Scientist: The target is the bacterial flagellar protein FliJ: MASQKAIDNAMRLRYIRALERFHKGIVSYLSTTSNISKEGYDKKIENSLKVLQRVDEISLYKGELQDLQKLVKKIISYRESDKDVEDIKEEILYESNQLEKSKNARRYKKDKHSGSKFEEWE

The starting minibinder is: QFDFSEEEEEEFEELLDRIITKIIQSEFLLEDLEYILNNGDPDDFDDFIDLLEEFQELIEEVEELQ

Computed backbone of the complex, before any changes:
């Protein structure tokens, strides 16, 4: 029915927005904070999860959104890692940059339905 | 009594779906804003501003649809 389709679309868009907020907040934290400790990293993740955990995980169809989801899950998993926090930071910032490059390359190819407009067209 | 083509009915249903979706989105954004205001880290202030801007944009879109 039309109302169920609208509900499903809105729930999916809410999940996508939650992923984007989490990712942006973590990248900002890593880029602007001096002398990050692993304890500080873990605390930032726990606080950022408060918003993300309120939203049901929904299936994503577009590749760049699936890549964003995978990166977010990887960021969360680093809480359980023995890696040095500076290595964790480097990996996250590198992958975030690759995600942005992939998104720009797709726009340059001029797809009919831009991935960045998913919430308005689906 | 009005007479709508099959194509006009599909366009109307699509418009209704978009309107309903935007209404539900605005309800979620308001809920998320309230949560961040009550439970957010001070470092989340930029996210709060972004949410307010998204809310304003959704309201403007709803007003354009009348």
């Amino acid at each position: 029915m039309a109302s169920q389709k609208a509900i499903d679309n809105a729930m999916r868009l809410r999940y996508i927005r939650a992923l984007e907020r989490f990712h942006k907040g973590i990248v900002s934290y890593l880029s602007t904070t001096s002398n990050i400790s692993k304890e500080g990293y873990d605390k930032k993740i726990e606080n950022s999860l408060k918003v993300l955990q309120r939203v049901d995980e929904i299936s994503l169809y577009k590749g760049e959104l699936q890549d964003l989801q995978k990166l977010v899950k990887k960021i969360i998993s680093y809480r359980e890692s023995d890696k040095d926090v500076e290595d964790i930071k480097e990996e996250i910032l590198y992958e975030s940059n690759q995600l942005e490059k992939s998104k720009n390359a797709r726009r340059y190819k001029k797809d009919k339905h831009s991935g960045s407009k998913f919430e308005e067209w689906e | 009594q009005f007479d709508f083509s099959e194509e006009e009915e599909e366009e109307f249903e699509e418009l209704l779906d978009r309107i309903i979706t935007k209404i539900i989105q605005s309800e979620f954004l308001l809920e998320d804003l309230e949560y961040i205001l009550n439970n957010g880290d001070p470092d989340d202030f930029d996210d709060f501003i972004d949410l307010l801007e998204e809310f304003q944009e959704l309201i403007e879109e709803v007003e354009e649809l009348q």

Colleague: All the structures and effects here are model predictions, untested by experiment.

Scientist: Is L51D tolerated without loss of affinity?

Colleague: No, predicted affinity drops. L51, in the binder's second helix, rests against target R21, and with aspartate the binder cannot be placed reliably. An acid might seem a natural partner for arginine, but it may be a poor substitute for leucine's nonpolar surface.

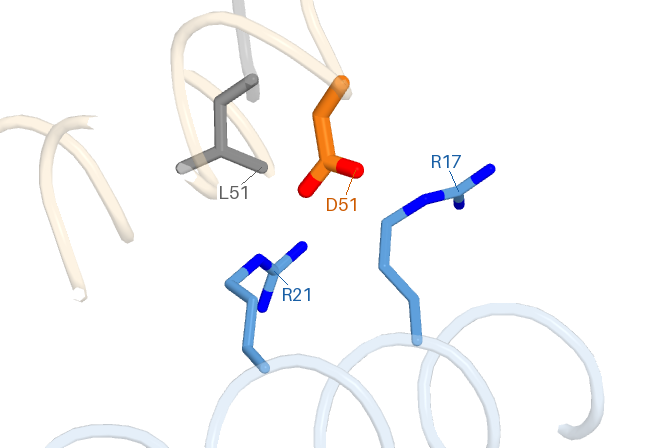
L51D overlaid on the earlier pose near target R17 and R21, with the old side chain gray, the new one orange and target residues blue. Dashes in these pictures mark polar contacts in a single prediction; the text goes by what most predictions agree on, which may be fewer bonds.

Scientist: If D32W went into the binder, would the complex be more or less stable?

Colleague: Much less stable, by prediction. D32, in the first helix, forms salt bridges with target R14, R21 and R54. Tryptophan puts a bulky, uncharged ring among those arginines, probably explaining why no dependable binding arrangement emerges.

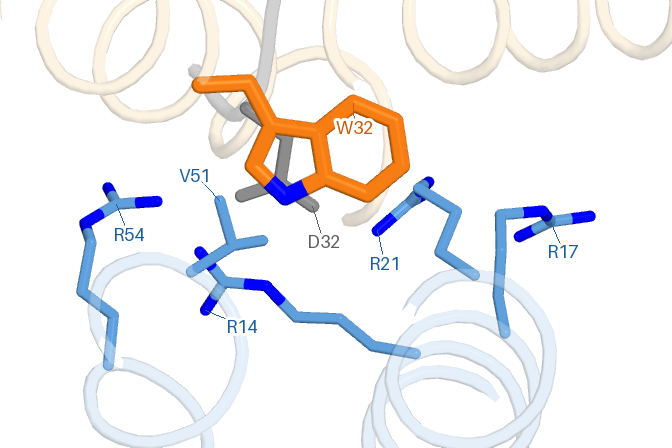
D32W overlaid on the earlier pose, with target R14, R21 and R54.

Scientist: Following D17T, how does binding compare with the best design so far?

Colleague: It is predicted to bind better, so this mutant takes over. In the first helix, D17 lies against target A2, whereas threonine meets K5 and A6. Its methyl group may suit alanine and the carbon chain of lysine better than a carboxylate does.

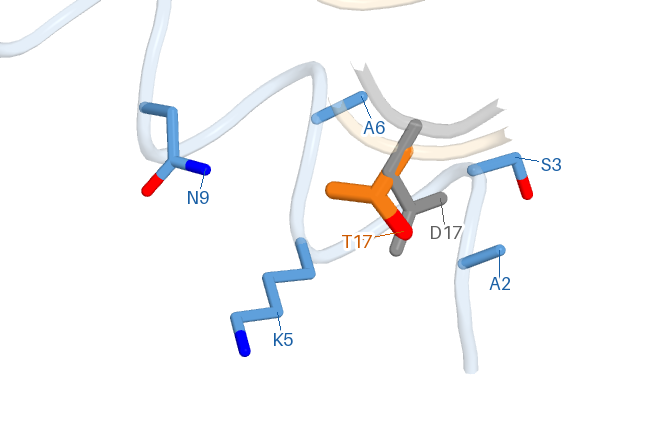
D17T beside target A2, K5 and A6.

Scientist: Is T21Q tolerated?

Colleague: Yes, with predicted affinity about unchanged. One turn further along, binder T21 contacts target A6, N9 and A10. Glutamine keeps those and adds a hydrogen bond to N9, whose benefit may be offset by immobilizing a flexible side chain. Threonine stays.

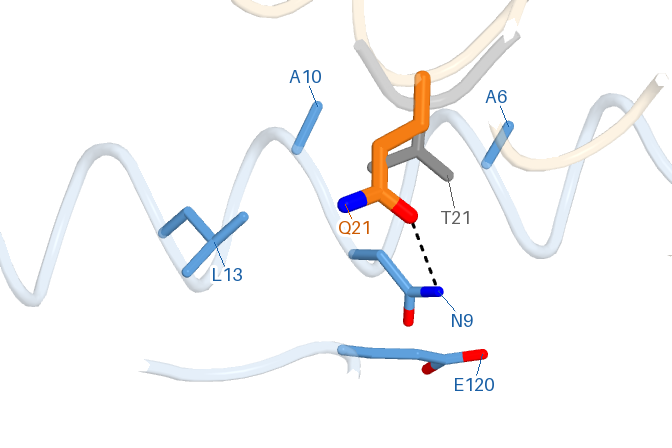
T21Q with target A6, N9 and A10.

Scientist: Would D41E+E54Y make the complex more or less stable?

Colleague: Less stable, in the model. Binder D41, in the loop, hydrogen bonds to target N47, while E54, in the second helix, lies against target R17 and forms a salt bridge with it. The mutant's placement is uncertain. Lengthening the loop acid or swapping the other for a ring could each be responsible.

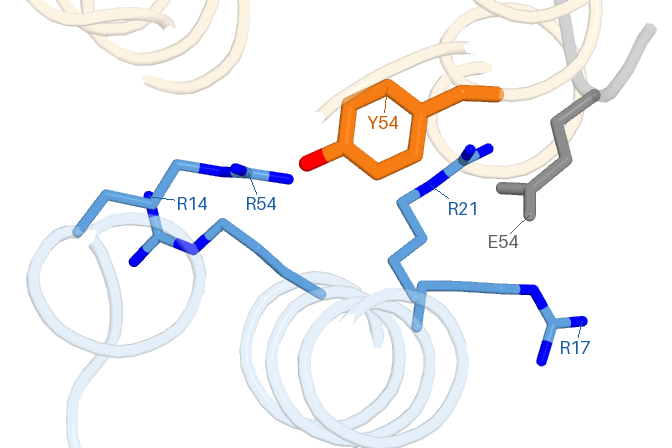
E54Y among target R14, R17, R21 and R54.

Scientist: How does L51I+E54I compare?

Colleague: Predicted binding is comparable, and neither change is kept. Binder I51 loses leucine's contacts with target R17 and R21, and I54 only grazes R17, without a salt bridge. The contacts don't explain why this costs so little, but that bridge seems dispensable here.

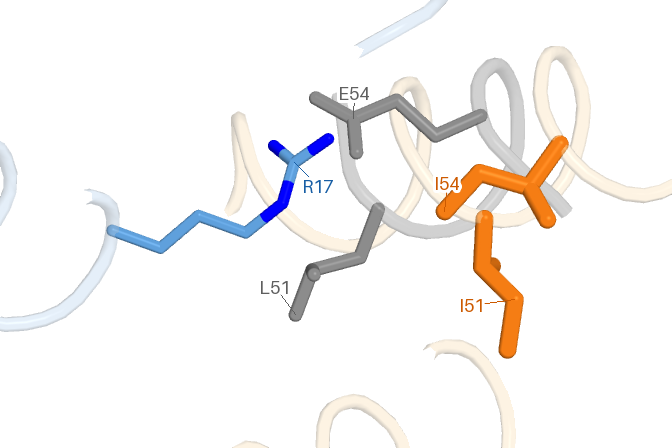
L51I+E54I near target R17, with the old binder overlaid on the new pose.

Scientist: Does affinity survive D32S+D43E?

Colleague: No, the predicted loss is large. Binder D32 bridges target R14 and R54 in this design, while D43, in the second helix, just brushes target K44. The mutant has no trustworthy placement. Given D32W, I suspect the missing charge at 32, though D43E may contribute.

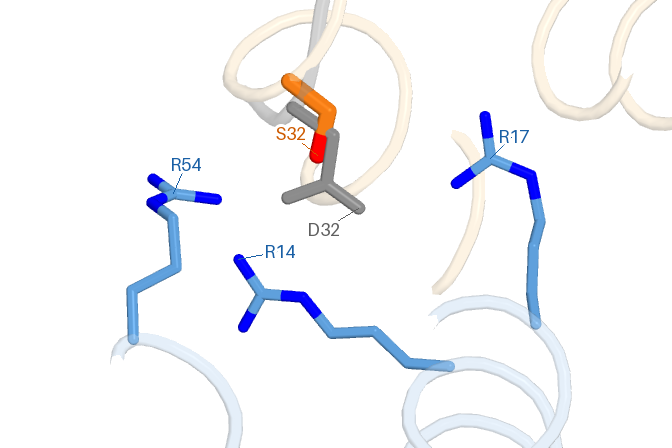
D32S overlaid on the earlier pose, with target R14, R17 and R54.

Scientist: Would the complex be more or less stable with L29I+E31R?

Colleague: Much more stable, the model predicts, making this the best design so far. Both sit in the first helix. Binder I29 loses leucine's contact with target R17, and R31 trades glutamate's salt bridge to target R14 for a faint touch on R54. The binder repositions, and its Y35 leaves target V51. Those losses don't explain the gain; the new seating may simply fit better.

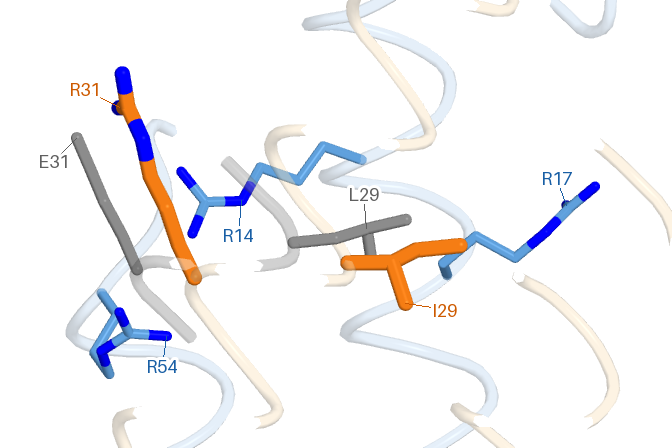
L29I+E31R with target R14, R17 and R54.

Scientist: How does binding compare after T21S?

Colleague: It is predicted to improve, and serine is carried forward. Binder T21 touches target A6, N9, A10 and F118 here. Serine keeps A6 and N9 and hydrogen bonds to N9, while binder I29 now reaches target R17. Glutamine made that bond too without helping, so serine's small size may matter.

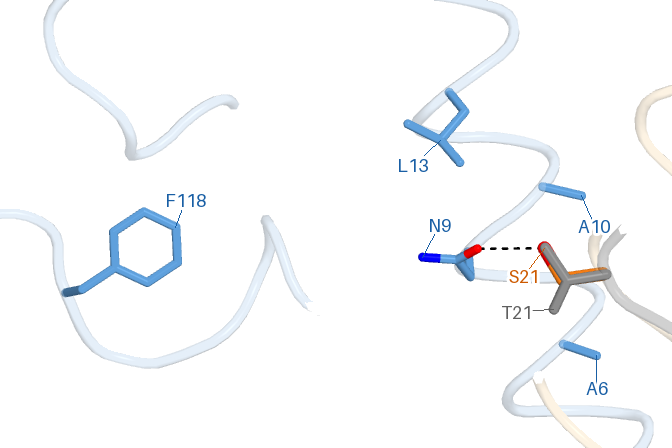
T21S near target A6, N9, A10 and F118.

Scientist: Can the binder accept Y35F?

Colleague: Yes, predicted affinity is about the same. Both rings, late in the first helix, lean on target R54, suggesting that the hydroxyl adds little. Tyrosine remains.

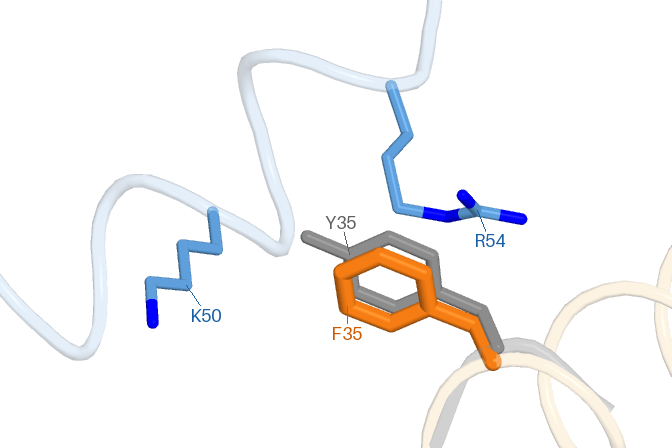
Y35F beside target K50 and R54.

Scientist: What would E61L do to the stability of the complex?

Colleague: It is predicted to lower it sharply. Binder E61, late in the second helix, has no lasting partner, whereas leucine contacts target F118 and W121. The binder moves, gaining contacts with target W121, R14 and K50, but its S21 loses the bond to N9, Q25 leaves A10, and I29 leaves R17. The new hydrophobic patch may favor a poorer arrangement.

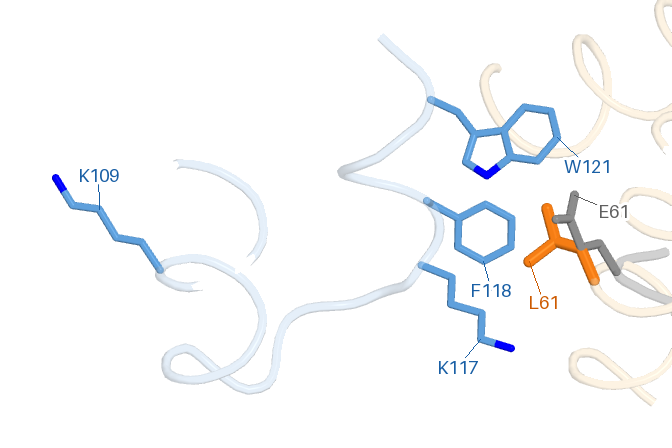
E61L with target F118 and W121.

Scientist: How does R31E compare with the best design so far?

Colleague: It is expected to bind comparably, so arginine stays. Glutamate restores the salt bridge to target R14 in place of a glancing contact with R54. Since either charge serves, L29I is the likelier source of the earlier gain, although this comparison also includes T21S.

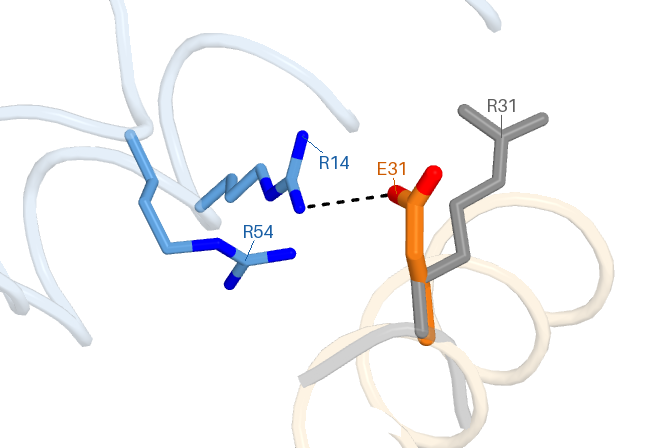
R31E between target R14 and R54.

Scientist: Is E14D+K22Y tolerated?

Colleague: No, predicted affinity falls steeply. Neither first-helix position normally engages the target; D14 only skims target K5 and S116, and Y22 finds no partner. Yet the binder shifts, gaining links to target R17 and K50 while losing its I29 and E54 contacts with R17 and its D32 bridge to R21. Aspartate's lower helix preference might contribute, but the changes cannot be separated.

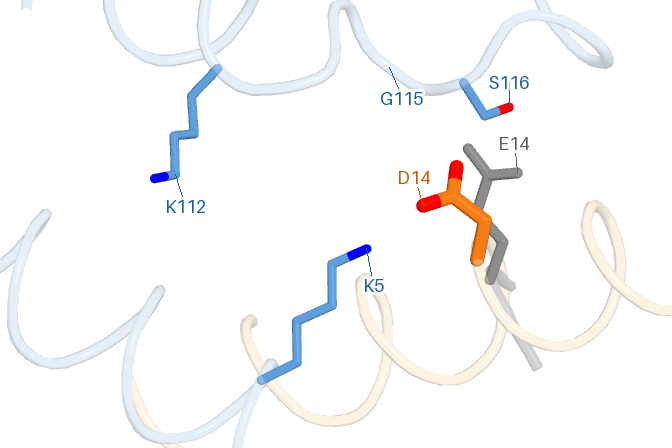
E14D near target K5 and S116.

Scientist: Would I20M leave the complex more or less stable?

Colleague: About equally stable, as modelled. In the first helix, isoleucine sits against target A6, and the longer methionine reaches S3 instead. That looks like an even trade, and isoleucine is retained.

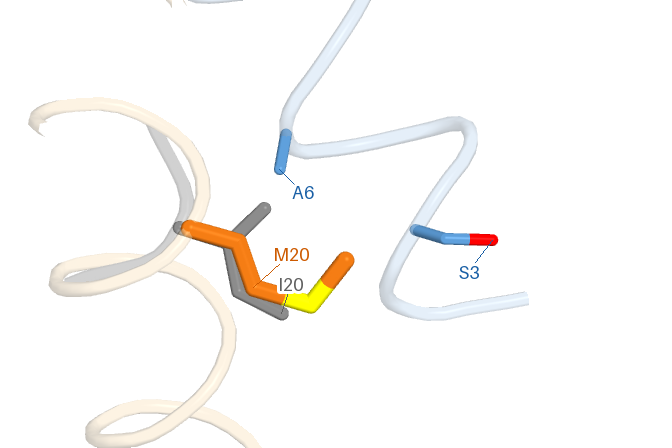
I20M with target S3 and A6.

Scientist: How does the binder fare with Y35W+D50E?

Colleague: Its predicted binding is far worse. W35 loses tyrosine's contact with target R54, while E50, in the second helix, keeps the salt bridge to target K24. The binder moves, forming bridges to target K50, R54 and R21, but its D32 lets go of R21, and both I29 and E54 lose their interactions with R17. The larger ring may fit badly, though the longer acid could also displace the binder.

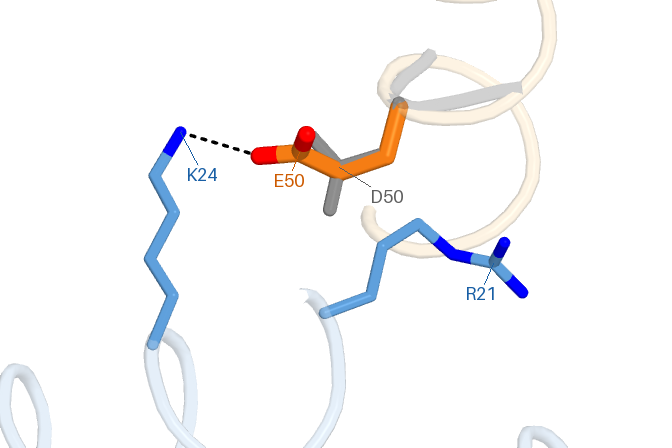
D50E with target R21 and K24, the old binder overlaid on the new pose.

Scientist: Is affinity preserved with E57V?

Colleague: Yes, it is predicted to be roughly unchanged. Neither side chain at this second-helix position holds on to the target. Binder R18 picks up a contact with target W121 to no evident benefit, and glutamate stays.

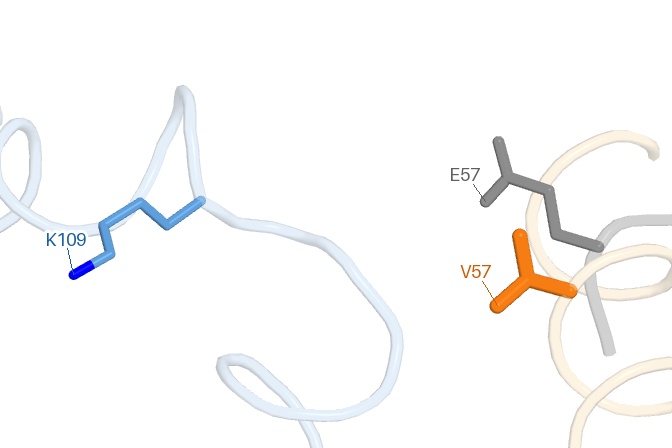
E57V near target K109.

Scientist: Would L51I alone make the complex more or less stable?

Colleague: Far less stable, by prediction. Isoleucine scarcely reaches target R21, where leucine rests. The binder shifts, and its E54 settles against target R17 while I29 loses that contact. Branching near the backbone may spoil the fit here, but L51I+E54I was neutral in an earlier design, so the cost seems to depend on the surrounding residues.

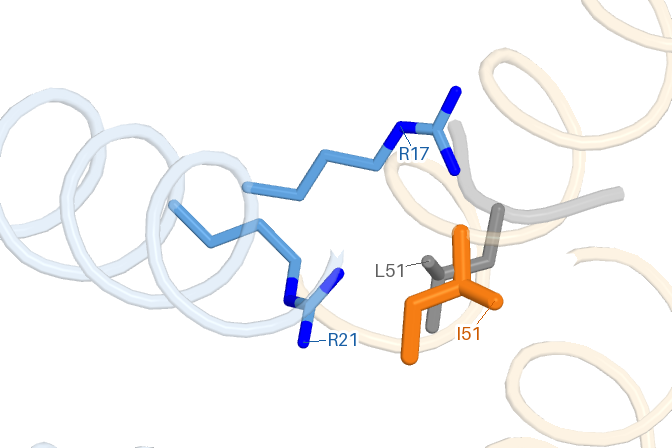
L51I beside target R17 and R21.

Scientist: Following F28G, how does binding compare?

Colleague: It is predicted to be much worse. Binder F28, in the first helix, covers target A10, M11 and R14, and with glycine no reliable arrangement is found. Glycine removes that broad nonpolar surface and may also loosen the helix.

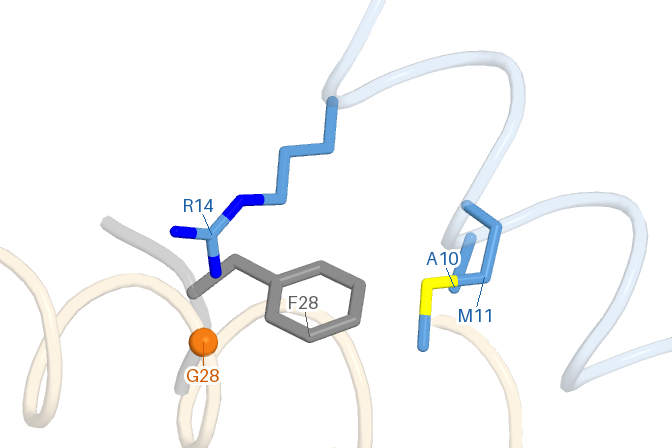
F28G with target A10, M11 and R14.

Scientist: Is S21W+F28Q tolerated?

Colleague: No, a large loss of affinity is predicted, and the mutant cannot be positioned with confidence. Tryptophan replaces the small serine that fits against target A6 and bonds to N9, while polar glutamine replaces the ring over A10, M11 and R14. Either could be enough, and F28G already suggests that the ring matters.

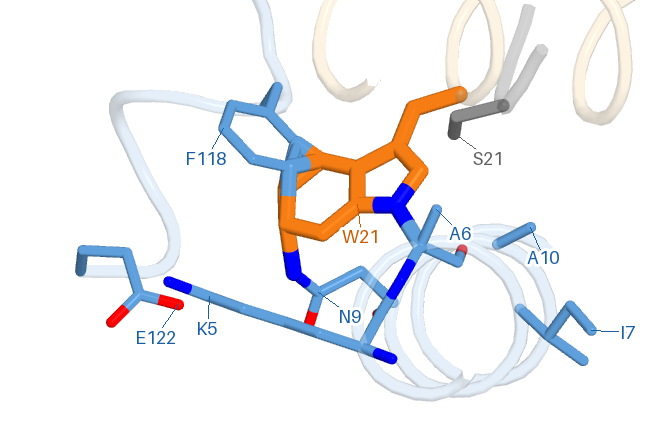
S21W overlaid near target A6, N9 and A10.

Scientist: Which design comes out best overall?

Colleague: The one with D17T+T21S+L29I+E31R, which has a confidently modelled interface and is predicted to bind far better than the start: QFDFSEEEEEEFEELLTRIISKIIQSEFILRDLEYILNNGDPDDFDDFIDLLEEFQELIEEVEELQ

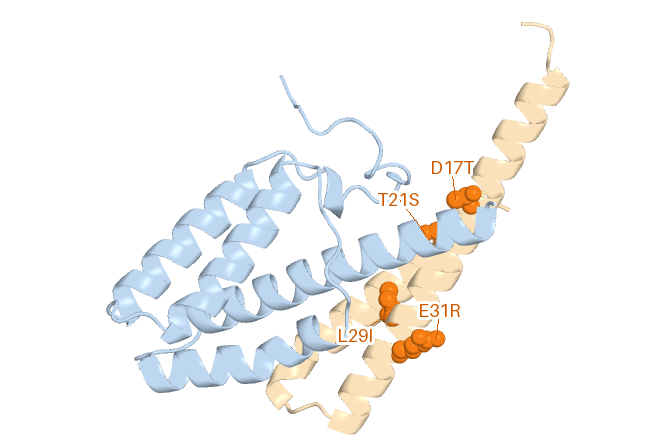
The whole final complex, with the target pale blue, the binder pale orange and side chains that differ from the start as orange spheres.

Scientist: So what does this target want from a binder?

Colleague: The predictions favor a first helix that matches two kinds of surface. Along the target stretch from K5 to L13, they favor threonine at binder position 17 and a small hydrogen-bonding serine at 21. Binder I20, I24 and Q25 line that stretch too, though the latter two are never varied. Phenylalanine at 28 covers target A10, M11 and R14.

On the positively charged patch, they favor aspartate at binder position 32, facing target R14, R21 and R54. Nonpolar side chains lie against the arginines: isoleucine at 29 on R17, tyrosine or phenylalanine at 35 on R54, and leucine at 51 on R21. The second helix adds salt bridges from D47, D50 and E54 to target R21, K24 and R17, although the E54 bridge is not always needed. Binder positions 20, 31 and 57 accept the alternatives tried.

The predictions argue against removing the ring at 28 or the charge at 32, replacing leucine at 51, or putting leucine at 61. Tryptophan at 21 or 35 is suspect, though each appears only alongside another change. An extra hydrogen bond or salt bridge is no guarantee of better predicted binding, particularly when the binder moves and I29 loses its place against target R17.